# Replacing residues in an antibody Fv against a protein adenylyltransferase

The target, a protein adenylyltransferase or one domain of it: MITLEDARRVIREHFDELRKLYGVKDIEIFGSYARNEQRTDSDLDLLVEFEQPVGLLTISMLQVHLSELLGVEVDVVPKNSLRKELWDEVSREAVKV

The starting antibody Fv: VH: QVQLVQSGAEVKKPGSSVKVSCKASGGTSTISVQSWVRQAPGQGLEWMGWIYEVIGSTNYAQKFQGRVIITADESSNTAYMELNSLKSEDTAVYYCAKLLIDYPDEEEDEEIDEFEIWGQGTMVTVSS VL: DIVLTQTPLSLPVSLGDQASISCRSSQSLQYKYGDADLHWYLQKPGQSPKLLIYKTSERASGVPDRFSGSGSGTDFTLKISRVEAEDLGVYFCSQLQKTLPQTFGAGTKLELK

A model of the two together, with the target as the first chain:
Amino acid sequence: MITLEDARRVIREHFDELRKLYGVKDIEIFGSYARNEQRTDSDLDLLVEFEQPVGLLTISMLQVHLSELLGVEVDVVPKNSLRKELWDEVSREAVKV
Amino acid sequence: QVQLVQSGAEVKKPGSSVKVSCKASGGTSTISVQSWVRQAPGQGLEWMGWIYEVIGSTNYAQKFQGRVIITADESSNTAYMELNSLKSEDTAVYYCAKLLIDYPDEEEDEEIDEFEIWGQGTMVTVSS
Amino acid sequence: DIVLTQTPLSLPVSLGDQASISCRSSQSLQYKYGDADLHWYLQKPGQSPKLLIYKTSERASGVPDRFSGSGSGTDFTLKISRVEAEDLGVYFCSQLQKTLPQTFGAGTKLELK
């Protein structure tokens, strides 16, 4: 089971590749990993800002790519797709990569 | 413009294998996912699996696990789907589909274009 | 695996009619942070499928606004406000969750009366 800091380190190491392939501008970690409450079956929740709006394929393949790099299931949430009822909660706990 | 051209129709005997090719031409995409879907005569679509070519990762439908192998040859822009231990129930049209992401050049204020392109289909008939 | 059940299986219409197609999933597709990953395809006779609607309600590029999608949880609907001849064919709903395999409904044939 990886830690928040392990996830941050690995993502930083590959950030240029992620930016080139998927148009990633910014990544933040939220959810159980950000609260240090993750279990072995917890998804790593990422709040992702893209340089341009993206669709289903970009999100899905970024999830696959990051899941392979990190050895955990990754849930990519685009910032512009986050339901506004969740904005305050997610923004408060999100941790910059 | 990306186009997918699949190999020709095949007639196979039960217990044998088939390998369908899907050649991509055109386009400048940097990311692609190659998916395979089949359609038995008069029936709906059945997903078989995909390959994410950038990292070589594959995912197969549970029904086909152990019988299907999806590969890609980057040098020829060709993906392959091999289905082993064929049965009469495997008679279907086999489609490849390619999901492409095309980023705007430089600092243009355009959205990222995502394209879903399908091949023409390959009929595979399994009969004794 | 997730099972998608479409109704009706056949939908005869006259040109200009409104059409409505239902897709019900065996498990909730509700997504905590956004719209469900429920998609719609059209397969015209003799052609391969084409994506119409993704993530419940988003129209794919070039899809006319007479097509609309809606729903949540287990129940999803595709509507066509005014059927045109080019809309005839078989409509499939589909789901693709993060790591789960993609699945398709059995299809709904939209055909002239």

The site lay mostly on target helices, at L21, Y22, L56 to M61, Q63 to H65, E68 and S81. Strands contributed D75, V76 and P78, and loops contributed V54, G55 and R83. Numbering runs sequentially along each chain, and antibody residues are labelled heavy or light. All structures and binding effects described here were computed, and none was measured.

## Heavy Y103D and light Y31E

The first design replaced Y with D at heavy position 103 and Y with E at light position 31. The starting Fv could not be placed reliably on the target, so neither tyrosine had known contacts. The variant was predicted to bind about as tightly as the start. Heavy D103 found no lasting partner, and light E31 only grazed target R83.

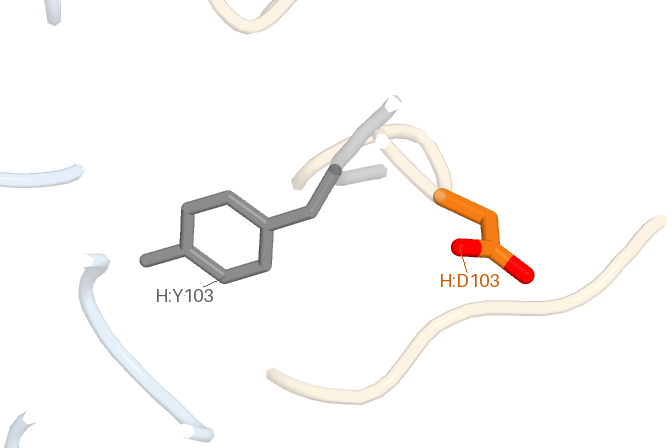
Heavy Y103D, with the old binder overlaid on the new pose, the old side chain gray and the new one orange; target residues, blue in these close-ups, are too distant to appear. Only one of the repeated predictions is pictured each time, with dashes for its possible hydrogen bonds; the discussion ignores those that don't recur across predictions.

## Heavy Y52V and heavy E114R

Next came Y to V at heavy 52 and E to R at heavy 114, both without known contacts. Predicted binding was reduced. The variant's placement was also uncertain, so no contact could explain the decline.

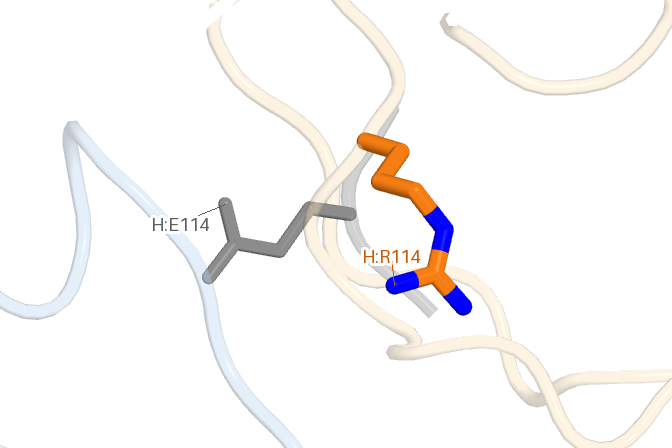
Heavy E114R, with the old binder overlaid on the new pose and no target residue within range.

## Heavy L100D and heavy Y103N

This design changed L to D at heavy 100 and Y to N at heavy 103, two CDR-H3 residues with no established partners. Computed affinity stayed about level. Heavy N103 hydrogen-bonded to the backbone of target R19 and K20 and rested against L21, while heavy D100 made no consistent contact. New hydrogen bonds evidently did not guarantee a gain.

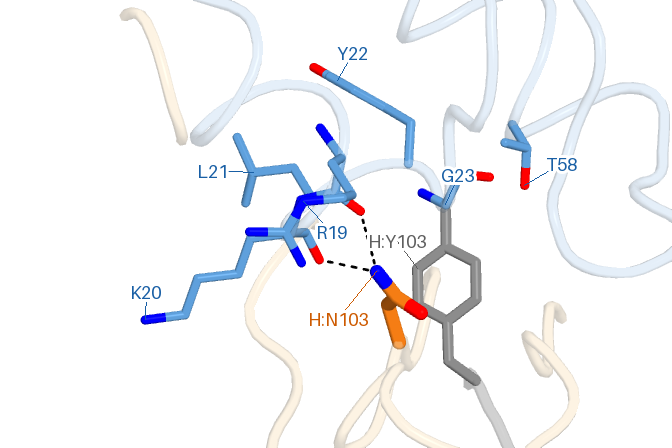
Heavy Y103N near target R19, K20, L21 and Y22.

## Heavy D102Y

The replacement D to Y at heavy 102 altered another CDR-H3 residue with unknown contacts. The complex was predicted to be about as tight as the starting one. Its arrangement remained unresolved, and the start was still the best design so far.

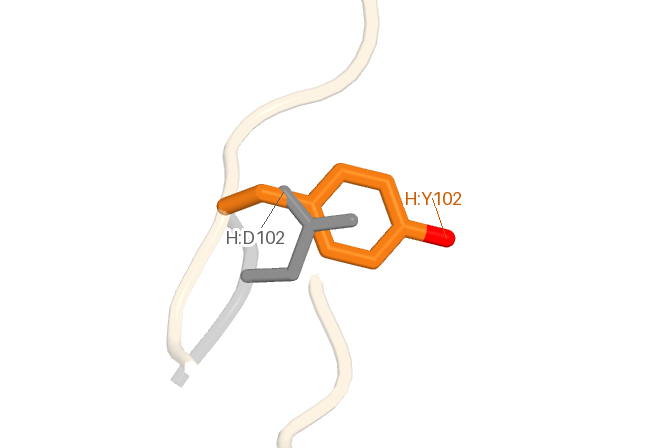
Heavy D102Y, with no target residue near enough to draw.

## Heavy I101V and light D37E

Here I to V at heavy 101 accompanied D to E at light 37, again without known earlier contacts. Modelled binding was enhanced, and both replacements were carried forward. Heavy V101 sat against target L57, and light E37 brushed L56. A small hydrophobic side chain plausibly suited this leucine-rich surface, but neither replacement was tested alone.

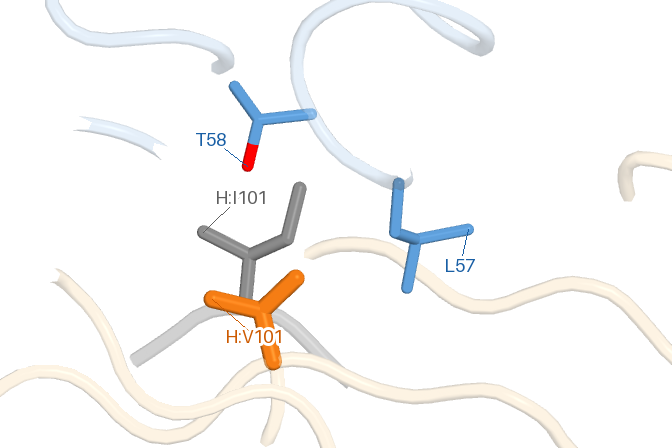
Heavy I101V beside target L57 and T58.

## Heavy I31N and light Y31E

Both replacements lay in a CDR1: I to N at heavy 31 and Y to E at light 31. The isoleucine had touched target Y22 and M61, and the tyrosine had hydrogen-bonded to D75. Computed affinity rose, making this the best design so far.

Heavy N31 contacted target L21 and M61 and hydrogen-bonded to the L21 backbone, something isoleucine's side chain cannot do. Light E31 had no stable partner. Elsewhere, light K98 reached target L56, and heavy E110 gained a backbone hydrogen bond to Q52, while heavy E114 lost its bond to L56. The asparagine's amide may have helped, though the credit could not be separated.

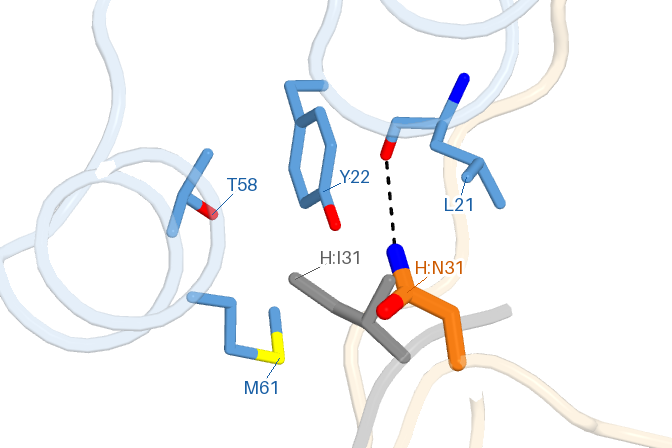
Heavy I31N among target L21, Y22, T58 and M61.

## Heavy I112D

The replacement I to D at heavy 112 changed a CDR-H3 residue that had leaned on target Q52 and hydrogen-bonded to it through the backbone. The variant was predicted to bind far more tightly and became the best design so far.

Heavy D112 itself held no persistent contact, but the Fv repositioned. Heavy W50 gained target M61, heavy V54 gained L21, and heavy V101 gained Y22. Contacts from heavy N31 to M61, heavy S57 to E68 and heavy E110 to Q52 were lost. Aspartate favors water, so it may have released the loop from Q52 and allowed a better fit against the helices.

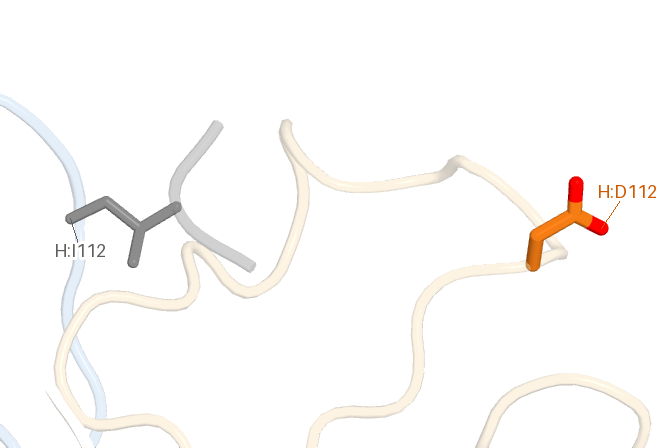
Heavy I112D, with the old binder overlaid on the new pose and no target residue in range.

## Heavy Y52M and light Y33K

This design made Y to M at heavy 52 and Y to K at light 33. Heavy Y52 had hydrogen-bonded to target Y22 and nestled against Y22 and M61, while light Y33 lay along R83. Predicted binding was greatly reduced.

Heavy M52 touched target Y22, M61, V64 and H65 but lacked the hydrogen bond. Heavy W50 lost M61, and heavy V101 lost Y22. Light K33 put a positive charge beside target R83. The missing hydroxyl and the repulsion could both have contributed.

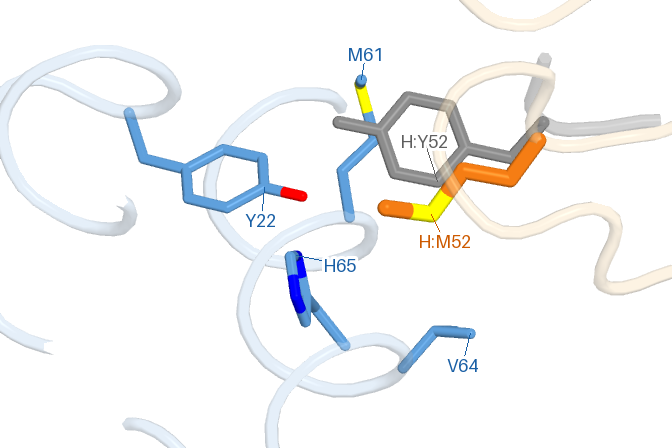
Heavy Y52M with target Y22, M61, V64 and H65.

## Heavy W50V and heavy Y52L

Two CDR-H2 aromatics changed together, W to V at heavy 50 and Y to L at heavy 52. The tryptophan had covered target L57 and M61, and the tyrosine Y22 and M61. Computed affinity fell sharply.

Heavy V50 retained only L57, and heavy L52 touched L57 and M61. The Fv moved, giving light CDR-L1 new contacts with target R83 and F30 while heavy N31 and V54 left L21. The smaller side chains probably could not cover the hydrophobic surface as the rings had.

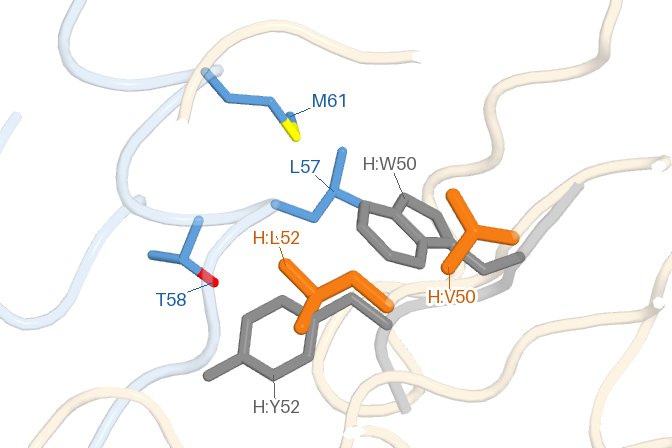
Heavy Y52L and W50V near target L57, T58 and M61, with the old binder overlaid on the new pose.

## Light Y33E and light K98E

The replacements were Y to E at light 33, which had touched target R83, and K to E at light 98. That lysine had lain across target L56, I59 and Q63, formed a salt bridge with D75, and hydrogen-bonded to the V76 backbone and, through its own backbone, to S60. The complex was predicted to be less tight than that of the best design so far.

Light E98 kept only the S60 bond, light E33 skimmed the surface around P78, and light L96 lost L56. Light K32 stepped in at target Q63, D75 and V76, which suggested that this spot favored a positive charge and may have softened the loss.

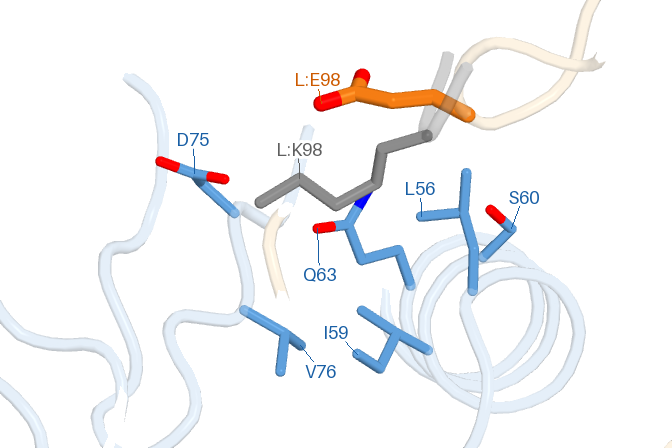
Light K98E with target L56, I59, S60, Q63, D75 and V76.

## Heavy P104Y and light E37D

Here P to Y at heavy 104 joined E to D at light 37. The proline had no regular partner, while the glutamate touched target L56 and hydrogen-bonded to its backbone. Modelled binding was much weaker.

Heavy Y104 met target P53 and V54, but light D37 scarcely reached L56. The Fv shifted, separating heavy V101 from T58, light Y33 from R83 and light L96 from L56. Aspartate may have been too short for the hydrogen bond, and removing proline may have reshaped CDR-H3.

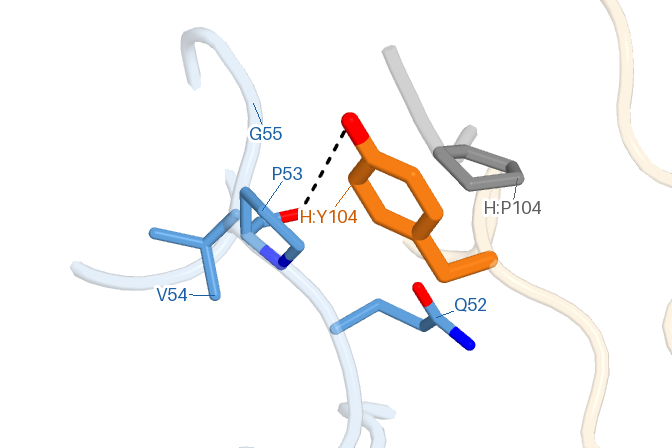
Heavy P104Y beside target Q52, P53, V54 and G55.

## Heavy L99F

The replacement L to F at heavy 99 enlarged a side chain that touched target L57. Computed affinity was essentially unchanged, and the leucine was kept. Heavy F99 also touched L57, so either hydrophobic residue seemed to serve.

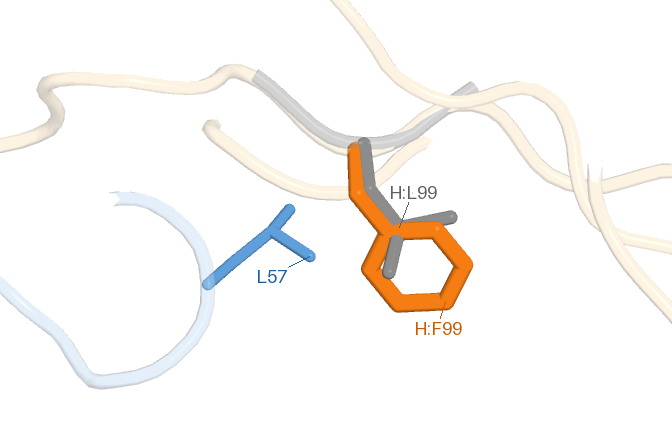
Heavy L99F next to target L57.

## Heavy I55V and heavy D105S

This design combined I to V at heavy 55, which had contacted target V64 and H65, with D to S at heavy 105, which had no fixed partner. It was predicted to bind about as tightly as the best design so far and was not carried forward. Heavy V55 touched H65 and E68, and heavy S105 grazed Q52. Trading V64 for E68 apparently mattered little.

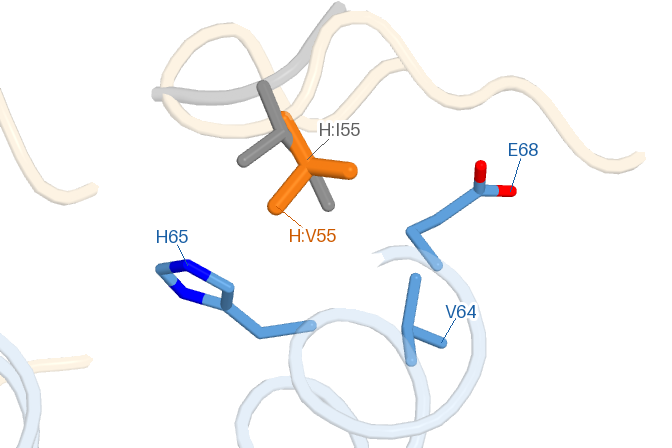
Heavy I55V with target V64, H65 and E68.

## Heavy Y52W

The lone replacement Y to W at heavy 52 changed the ring that touched target M61 and hydrogen-bonded to Y22. Predicted binding was greatly reduced.

Heavy W52 kept only M61. Heavy N31 lost L21 and heavy V101 lost Y22, despite light-chain gains at L57, V77 and L86. Being aromatic was therefore not enough. Tyrosine's size and hydroxyl probably fitted this spot in a way that methionine, leucine and tryptophan could not.

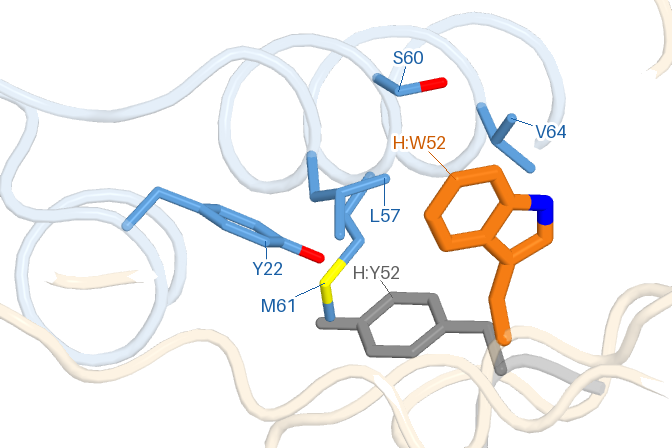
Heavy Y52W among target Y22, L57, S60, M61 and V64.

## Light L96P and light T99I

In CDR-L3, L to P at light 96 accompanied T to I at light 99. The leucine had rested on target L56, and the threonine had just reached Q63. Computed affinity dropped.

Light P96 lost its hold, while light I99 met target S60 and V64. As the Fv resettled, heavy W50 moved from M61 to V64, heavy V33 lost L57, and heavy V101 lost Y22. The added contacts seemingly failed to repay the disruption.

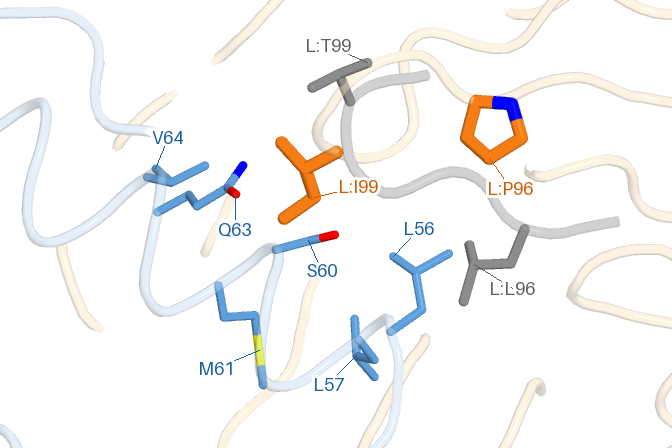
Light T99I and L96P near target L56, S60, Q63 and V64.

## Light E37R and light Q97M

This design made E to R at light 37, which had hydrogen-bonded to the target L56 backbone, and Q to M at light 97, which had brushed L56 and S60. The complex was predicted to be far less tight.

Light R37 only grazed S60, and light M97 had no dependable contact. The Fv moved, and heavy N31 no longer lay against L21, light Y33 against R83, or light K98 against L56. Arginine, like aspartate earlier, failed to reproduce glutamate's hydrogen bond, a plausible cause although neither was tested alone.

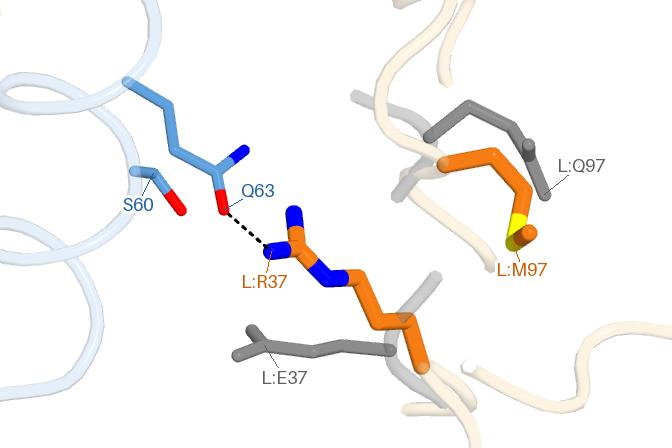
Light E37R and Q97M near target S60 and Q63, with the old binder overlaid on the new pose.

## Heavy Y52R and light L96Y

The replacements were Y to R at heavy 52, which had engaged target Y22 and M61, and L to Y at light 96, which had touched L56. Modelled binding was much reduced. No reliable placement emerged, so contacts offered no explanation, though a charged side chain would be expected to suit the surface around M61 poorly.

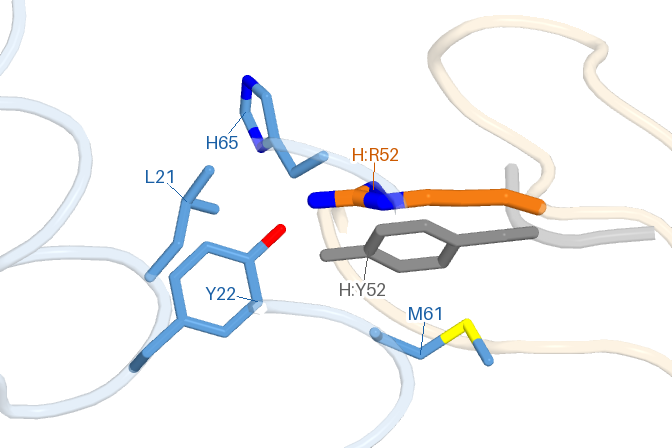
Heavy Y52R near target L21, Y22, M61 and H65, with the variant overlaid on the earlier design's pose.

## Heavy I55F and heavy S57R

Here I to F at heavy 55 joined S to R at heavy 57. The isoleucine had touched target V64 and H65, and the serine had hydrogen-bonded to E68 in this comparison. Computed affinity fell steeply.

Heavy R57 formed a salt bridge with E68, and heavy F55 retained H65. However, the Fv shifted, heavy Y52 lost Y22 entirely, and heavy W50 lost M61. The bulkier pair probably pushed CDR-H2 out of position.

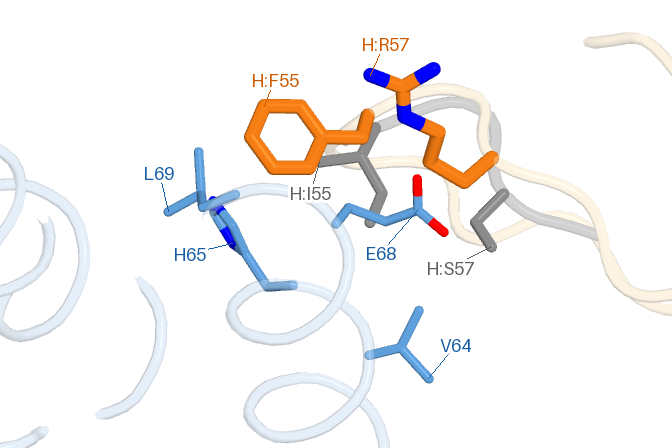
Heavy I55F and S57R with target V64, H65, E68 and L69.

## The best design overall

The best design carried heavy I31N, I101V and I112D with light Y31E and D37E. It was predicted to bind far better than the start, with a confidently modelled interface.

Its sequence: VH: QVQLVQSGAEVKKPGSSVKVSCKASGGTSTNSVQSWVRQAPGQGLEWMGWIYEVIGSTNYAQKFQGRVIITADESSNTAYMELNSLKSEDTAVYYCAKLLVDYPDEEEDEEDDEFEIWGQGTMVTVSS VL: DIVLTQTPLSLPVSLGDQASISCRSSQSLQEKYGDAELHWYLQKPGQSPKLLIYKTSERASGVPDRFSGSGSGTDFTLKISRVEAEDLGVYFCSQLQKTLPQTFGAGTKLELK

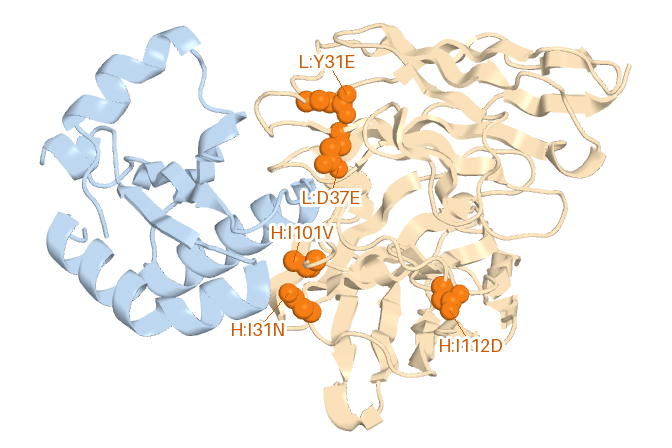
The final complex, with the target pale blue, the binder pale orange and side chains that differ from the start as orange spheres.

## What this target wants from a binder

The predictions favored hydrophobic cover over target L57 and M61, supplied by heavy V33, W50, L99 and V101, with phenylalanine tolerated at heavy 99. The clearest preference was for tyrosine at heavy 52, hydrogen-bonding to target Y22. Heavy N31 and V54 held target L21, while a modest aliphatic residue at heavy 55 and serine at heavy 57 suited the surface from V64 to E68. Aspartate was strongly favored over isoleucine at heavy 112, apparently through an indirect effect.

On the light chain, the favored arrangement had E37 reaching the target L56 backbone, L96 against its side chain, K98 paired with D75, and Y33 along R83. Most of these preferences came from paired replacements and were correspondingly less certain.

The predictions argued against replacing heavy Y52, shrinking the CDR-H2 aromatics, enlarging heavy 55 and 57 together, shortening or reversing the charge of light E37, and placing like charges beside target D75 or R83. New contacts did not appear to pay when they displaced the heavy chain from target L21, Y22 and M61.